An arginine stood out at the target's site, supplying the starting interface's only salt bridge amid glutamates and small hydrophobic side chains. The target was a cupin from Actinomycetes, and the binder was a nanobody, numbered here sequentially along its chain.

Target sequence: MPIHSKSFEEPDERRSPEKTTVDVVKLPGASVARITFQPGWRWSECIRPVVGGESCQVRHVGTLISGEMEVVHDDGAKAHVTRGIAYVIEPGHDAWVVGDEPVVGLEFESQAAETYAKG

Starting nanobody: QVQLQESGGGLVQAGGSLKLSCTASGLTSDIYRMGWFRQIARKKREFVASIYLDDGKLNYLDSVKGRFIISRDDAKNTLYLQMNSLKPEDTAVYYCAAADSSGYLGLFQFFDYWGQGTQVTVSS

This is the structural model for those sequences.
């Protein structure tokens, strides 16, 4: 079957640490997460207690649908991410919601891209 | 099926020590990290310690650093938590956990598998 779809309203996984909702949809060769961070969210305050470490070690590929977020890397590099901005954030960072609007975003992991790159 | 079973909990006086064990079965090559969490009464479950299975990198909750030591025995598929200089505030249900890299988005490095927990009670 060449077309697969699934609603974020019926996710395969849902995780809700403080001020956070992550809805994961698993598709053949790919996973997509919808992330929702409430005002006042910060990775080091809201996520670190449930995953540990000094900073986030995940490589993120995604885009924001709404809201604004600051990202700071362990080496001091900074970025401000807003609606419509696509991003790659390398391991070793902290991040937080800016302002009073929730951040809603989509993050992607695709095995098909890795397969083609190795081919 | 990944299954995790904790043991070694119990009652101990403040200043004492306990060693927790977590026996794992069904581990796959996709399991990349194991760790310990605890749930103190009327609080959310919190991270205590972890170890990455590939390079042995360790992480500790600041309040237990220097008192708790995580280790593992690969031949026995067993994870340990040596808890020294125990304080009444360390009283909690302790959980073993494992993280799976397959099919998850690594946004938050969530732990996917959990044991049933073992009670540690530190008397004053």
């Amino acid at each position: 079957m060449p077309i697969h779809s699934k609603s974020f309203e019926e996710p395969d996984e849902r995780r809700s640490p403080e001020k956070t909702t992550v809805d994961v949809v698993k598709l053949p060769g790919a996973s997509v997460a919808r992330i929702t961070f409430q005002p006042g969210w910060r990775w080091s305050e809201c996520i670190r207690p449930v995953v540990g470490g000094e900073s986030c070690q995940v490589r993120h590929v995604g885009t924001l649908i709404s809201g604004e977020m600051e990202v700071v890397h362990d080496d001091g590099a900074k970025a401000h991410v807003t609606r419509g901005i696509a991003y790659v954030i390398e391991p070793g960072h902290d991040a937080w919601v800016v302002g009073d609007e929730p951040v809603v975003g989509l993050e992607f992991e695709s095995q098909a891209a890795e397969t083609y790159a190795k081919g | 099926q990944v299954q995790l079973q904790e043991s070694g909990g119990g009652l101990v006086q403040a200043g004492g020590s306990l060693k927790l064990s977590c026996t794992a079965s069904g581990l796959t090559s996709d399991i990349y990290r194991m760790g310990w969490f605890r749930q103190i009464a009327r609080k959310k479950r919190e991270f205590v310690a972890s170890i990455y299975l590939d390079d042995g990198k360790l992480n500790y909750l600041d309040s237990v650093k220097g008192r708790f030591i995580i280790s593992r025995d690969d031949a026995k598929n067993t994870l340990y938590l040596q808890m020294n200089s125990l304080k009444p505030e360390d009283t909690a249900v302790y959980y073993c956990a494992a993280a799976d890299s397959s099919g998850y988005l690594g946004l938050f490095q969530f732990f996917d598998y959990w044991g049933q927990g073992t009670q540690v009670t530190v008397s004053s």

That arginine, R15, paired with D112 in the binder's CDR3, the loop that made most of the contacts. The binder's CDR1, CDR2 and framework met the target loop from P49 to G53. All structures and outcomes here were computed, not measured. Each round modified the best design so far, the incumbent.

## Round 1: position 105

The replacement L105->H altered a CDR3 leucine that lay against target E109. The change left predicted affinity about the same, and the incumbent stayed. Histidine found no lasting partner, suggesting that the leucine's contact contributed little in this pose.

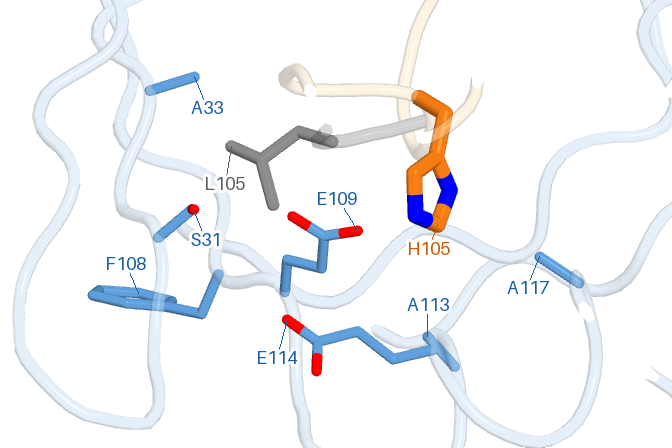
L105->H near target S31, A33 and E109, with the old side chain gray, the new one orange and target residues blue. Only one of the repeated predictions is pictured each time, with dashes for its possible hydrogen bonds; a bond that most other predictions lack is treated as absent in the text.

## Round 2: position 108

Binder F108, in CDR3, rested on target T20, V22, F37 and I47 before F108->R. Set against the incumbent, the variant showed far superior predicted binding and took its place. The pose shifted, and arginine formed a salt bridge with target E109. Binder Y104 gained a backbone hydrogen bond to target E13 and contacts with S31 and A33. Charge pairing and the new seating together probably outweighed the lost hydrophobic contacts.

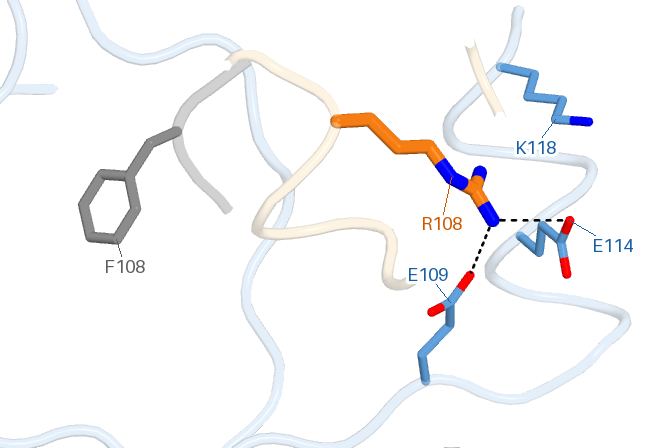
F108->R near target E109, E114 and K118, with the old binder laid onto the new pose.

## Round 3: positions 103, 104 and 111

G103->I, Y104->W and F111->I came together in CDR3. The glycine had grazed target E13 and K26, the tyrosine had bonded to E13 and covered V24, S31, A33 and E109, and the phenylalanine had touched V51. The complex was predicted to form far less readily. No reliable pose emerged, and no single replacement could be blamed.

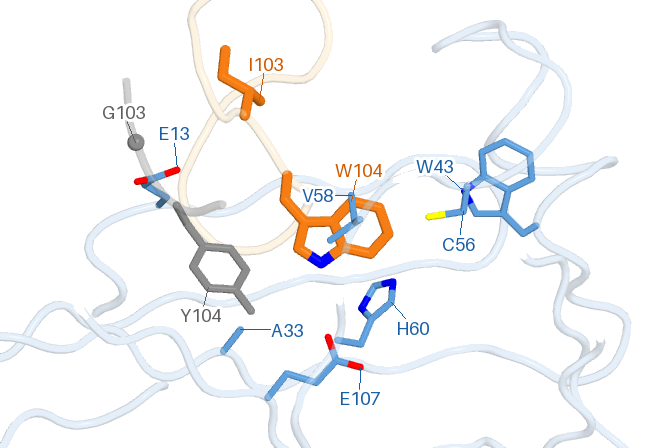
Y104->W and G103->I laid onto the earlier pose, with target E13, A33, W43 and E107.

## Round 4: position 104

Y104->F removed the hydroxyl from the binder tyrosine covering target V24, S31, A33 and E109. The change sharply decreased predicted affinity. The ring kept those neighbors and added E107, but its backbone bond to E13 vanished, as did binder L105's packing on target E109. Since that bond did not involve the hydroxyl, the loop may have settled differently in this sequence context.

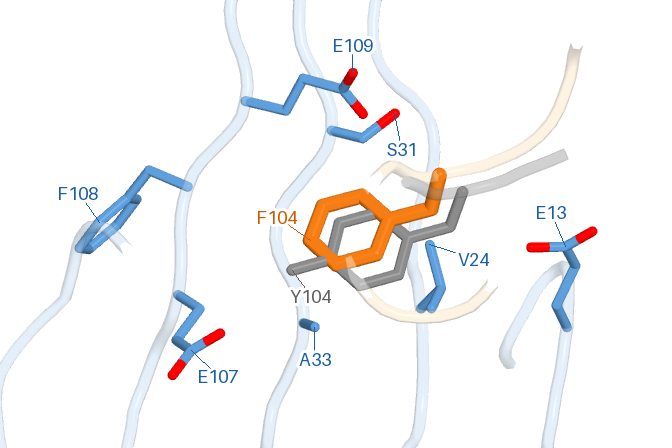
Y104->F among target E13, V24, S31, A33 and E109.

## Round 5: position 104

Y104->I put a branched aliphatic side chain in place of the same tyrosine, still anchored to target E13. Predicted binding was far inferior to the incumbent's. Isoleucine touched only target K26. New contacts elsewhere, including a hydrogen bond from binder Q109 to target W43, apparently could not compensate for losing the ring's broad coverage and the E13 bond.

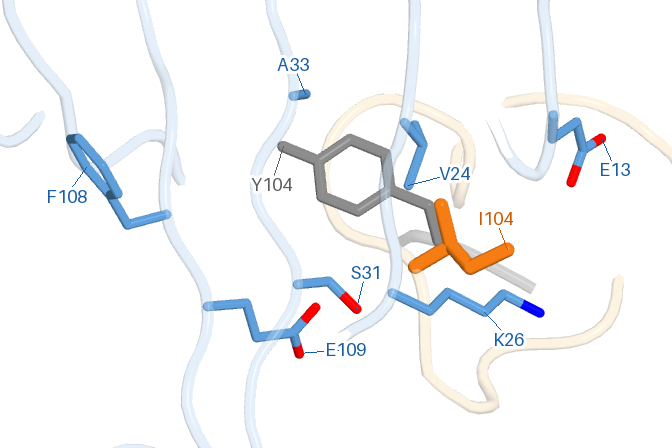
Y104->I near target V24, K26, S31 and A33.

## Round 6: position 107

Binder L107 had nestled against target E13, R15 and V22 before L107->Y. With tyrosine there, the complex was expected to form far less readily. The model gave no dependable pose, so crowding by the larger ring remained only a possible explanation.

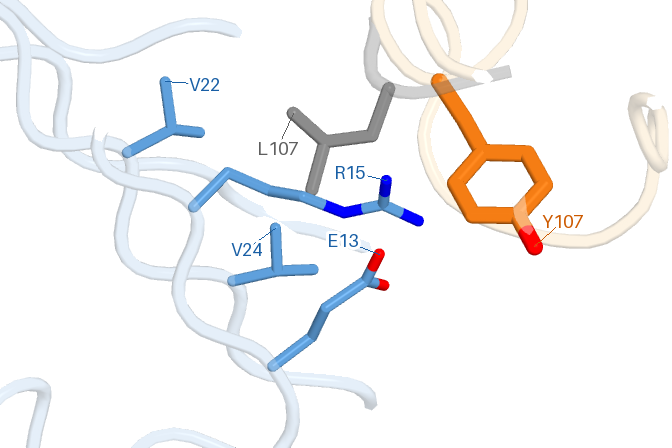
L107->Y beside target E13, R15, V22 and V24.

## Round 7: position 110

F110->Y added a hydroxyl to a CDR3 ring surrounded by target R15, P17, I47, V50 and V51. This greatly lowered predicted affinity, and the binder could not be placed with confidence. The largely nonpolar pocket may have offered the hydroxyl neither room nor a partner.

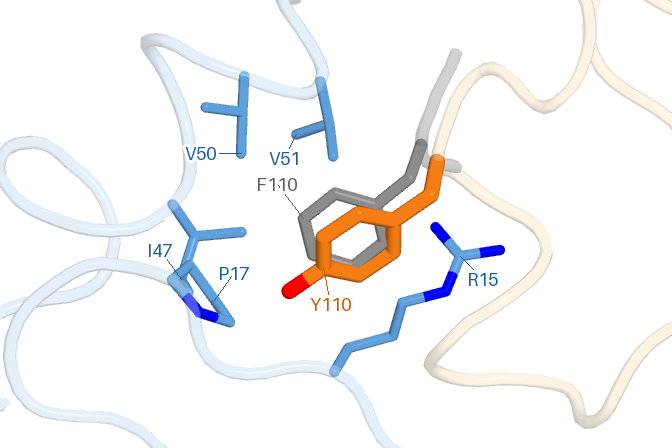
F110->Y among target R15, P17, I47, V50 and V51.

## Round 8: position 103

G103->H gave a side chain to the binder glycine that only brushed target E13 and K26. Predicted binding proved superior, and the variant became the incumbent. Histidine both leaned on E13 and hydrogen-bonded to it, probably profiting from a carboxylate that glycine had no side chain to reach.

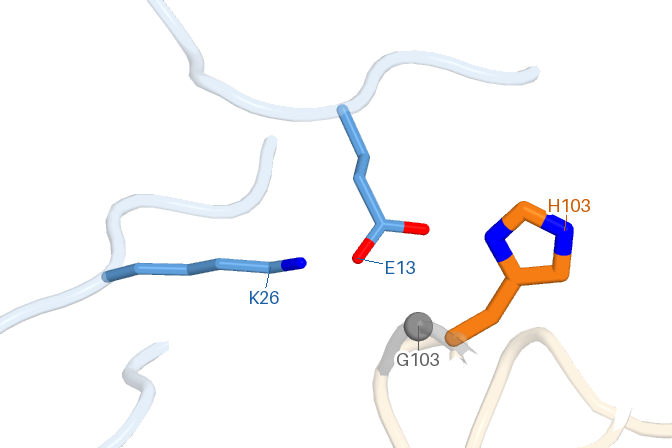
G103->H beside target E13 and K26.

## Round 9: positions 104, 105 and 106

Y104->R, L105->V and G106->Y rewrote the middle of CDR3. The tyrosine had held target E13 and the V24 to A33 surface, the leucine had touched and backbone-bonded to E109, and the glycine had skimmed V58. The complex was predicted to form less readily. Arginine paired with target E109, valine kept the backbone bond, and the new tyrosine reached V22, I35, F37 and H60. Losing the ring and E13 bond at position 104 may have outweighed these contacts, though the effects were inseparable.

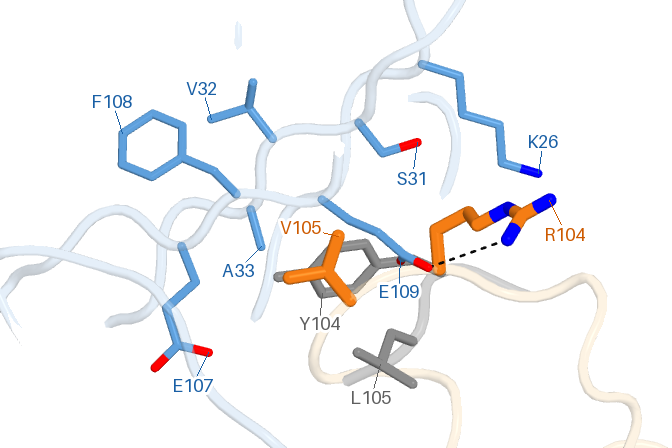
Y104->R and L105->V near target S31, A33, E107 and E109.

## Round 10: position 109

Q109->G stripped a CDR3 side chain that rested on target V51. The change decreased predicted affinity. Glycine scarcely reached V50 and V51, and the pose moved. Binder Y32 and Y52 picked up the target's C-terminal stretch, while H103 lost its bond to target E13 and L105 released E109. Glutamine had probably helped hold the loop in register.

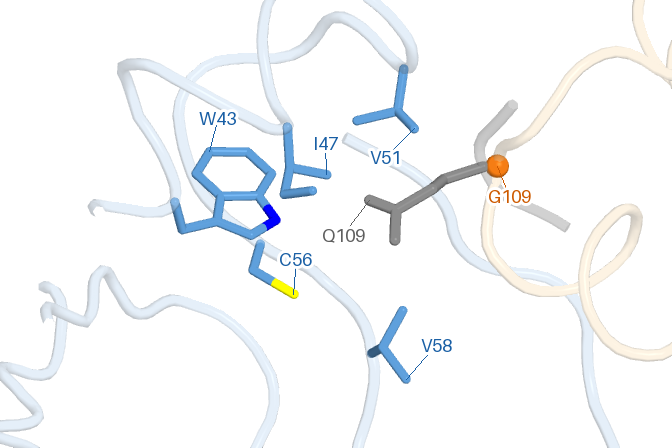
Q109->G near target W43, I47, V51 and V58.

## Round 11: positions 30, 104 and 105

D30->S in CDR1 accompanied Y104->F and L105->P. The aspartate had no stable partner, the tyrosine held target E13, V24, S31, A33 and E109, and the leucine touched and backbone-bonded to E109. The variant's predicted binding was superior, and all three replacements were carried forward.

Serine also lacked a partner, and proline stayed on target E109 without the backbone bond. Unlike in round 4, phenylalanine kept the E13 bond, and it spread onto target V32, E107 and F108. Proline's rigidity or the histidine now at 103 may have supported that seating, but no variant isolated the cause.

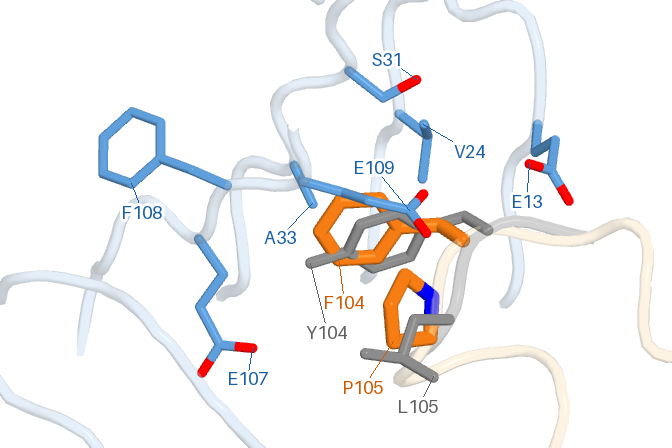
Y104->F and L105->P against target E13, V24, S31, A33 and E109.

## Round 12: positions 105, 107 and 110

P105->D, L107->G and F110->Y altered binder residues lying, respectively, on target E109, beside V22 and in the pocket between P17 and V51. The complex was expected to form far less readily, and no credible pose appeared. F110->Y alone had been similarly damaging, although aspartate near a glutamate and the missing leucine could also have contributed.

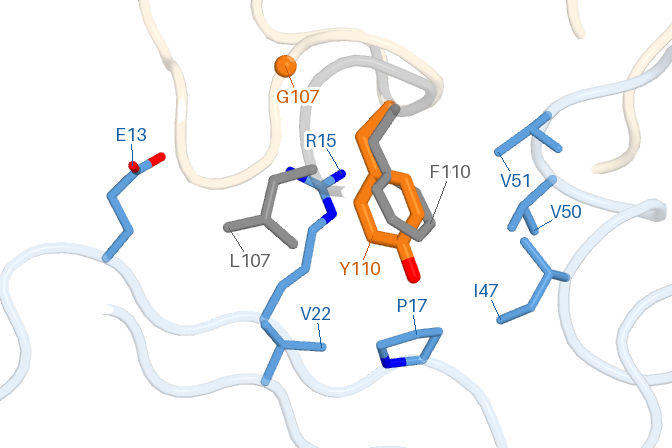
F110->Y and L107->G laid onto the earlier pose, with target R15, P17, V22, I47 and V51.

## Round 13: positions 33, 105 and 106

R33->T joined P105->K and G106->F. The CDR1 arginine had hydrogen-bonded to the backbone of target V51, the proline had touched E109, and the glycine had grazed V58. Together the changes steeply reduced predicted affinity. Lysine bonded to the backbone of target R59 and phenylalanine reached V22, I35, F37 and H60, but threonine held nothing. The lost V51 bond was one plausible cause.

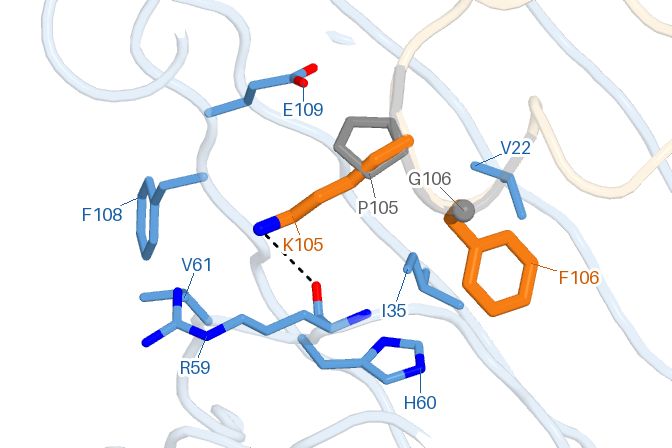
P105->K and G106->F near target V22, I35, R59, H60 and E109.

## Round 14: position 33

R33->S alone shortened the binder side chain bonded to the backbone of target V51. Against the incumbent, predicted binding was far inferior. Serine made no lasting contact, and a regained salt bridge from binder D112 to target R15 did not compensate. Reaching that backbone probably required a long hydrogen-bond donor.

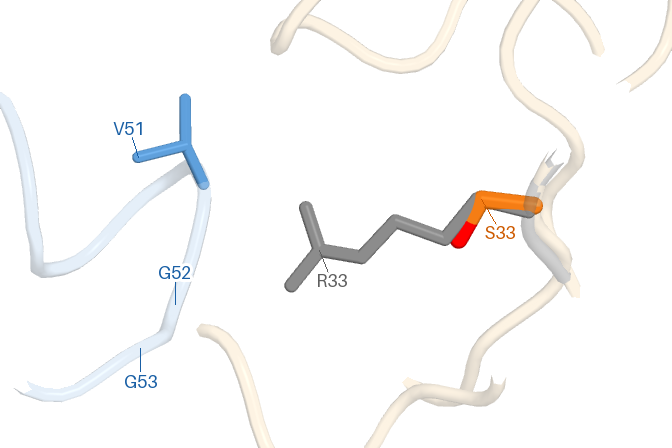
R33->S facing target V51, G52 and G53.

## Round 15: positions 33, 103 and 104

R33->H, H103->W and F104->I replaced the binder's link to target V51 and both residues bonded to E13. The complex was predicted to form far less readily. With no trustworthy pose the causes could not be separated, though shortening R33 and putting isoleucine at 104 had each been costly before.

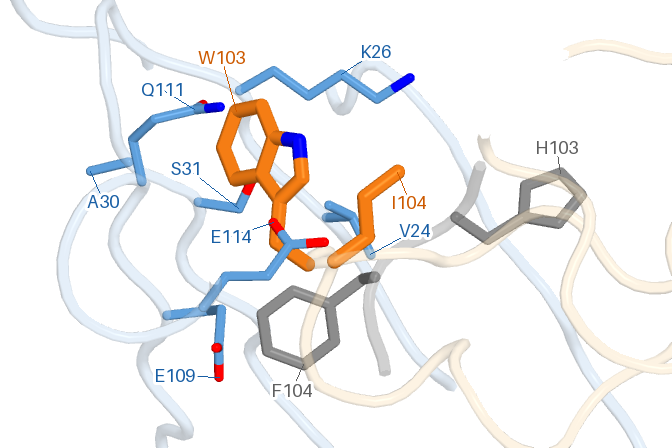
F104->I and H103->W near target V24, K26, S31 and E109.

## Round 16: position 104

F104->V shrank the binder ring that spanned target V24, S31 to A33 and E107 to E109, with its backbone bonded to E13. The change markedly decreased predicted affinity. Valine touched only V24, K26 and S31 and lost the E13 bond, suggesting that, like isoleucine, it could not cover this strand surface.

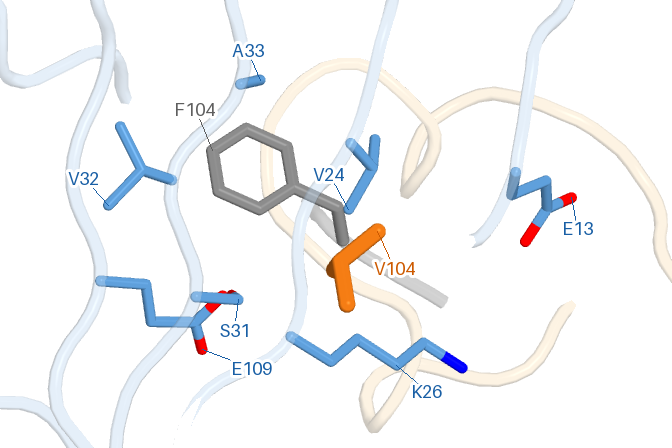
F104->V near target E13, V24, K26, S31 and A33.

## What the target wanted

The best design came from round 11. It carried D30->S, G103->H, Y104->F, L105->P and F108->R, with a confidently modelled interface and far better predicted binding than the start.

Final nanobody: QVQLQESGGGLVQAGGSLKLSCTASGLTSSIYRMGWFRQIARKKREFVASIYLDDGKLNYLDSVKGRFIISRDDAKNTLYLQMNSLKPEDTAVYYCAAADSSHFPGLRQFFDYWGQGTQVTVSS

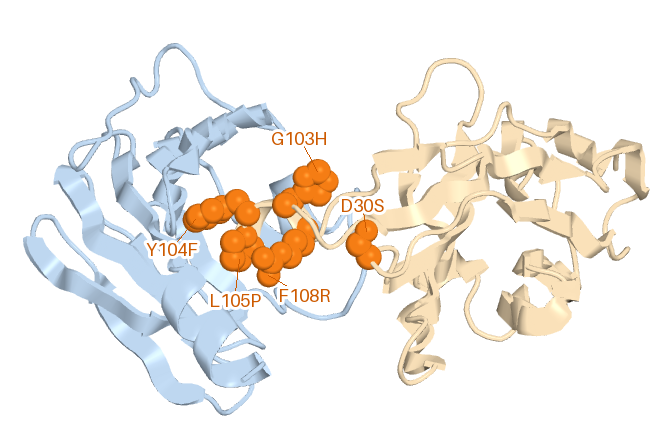
The final complex, with the target pale blue, the binder pale orange and side chains that differ from the start as orange spheres.

The predictions favored polar partners for two target glutamates: binder R108 for E109 and H103 for E13. Between them, position 104 needed an aromatic ring on the strand surface, with its backbone bonded to E13. Phenylalanine was favored there only in the context of H103, P105 and S30. They also favored keeping binder L107 beside target V22, Q109 against V51, F110 in its nonpolar pocket and the long R33 reaching the V51 backbone. Framework F37 and F47 held the same target loop but were never varied.

The predictions argued against short side chains at binder position 33, branched aliphatic ones at 104, tyrosine at 107 or 110, and glycine at 109. New contacts elsewhere did not make up for losing these anchors.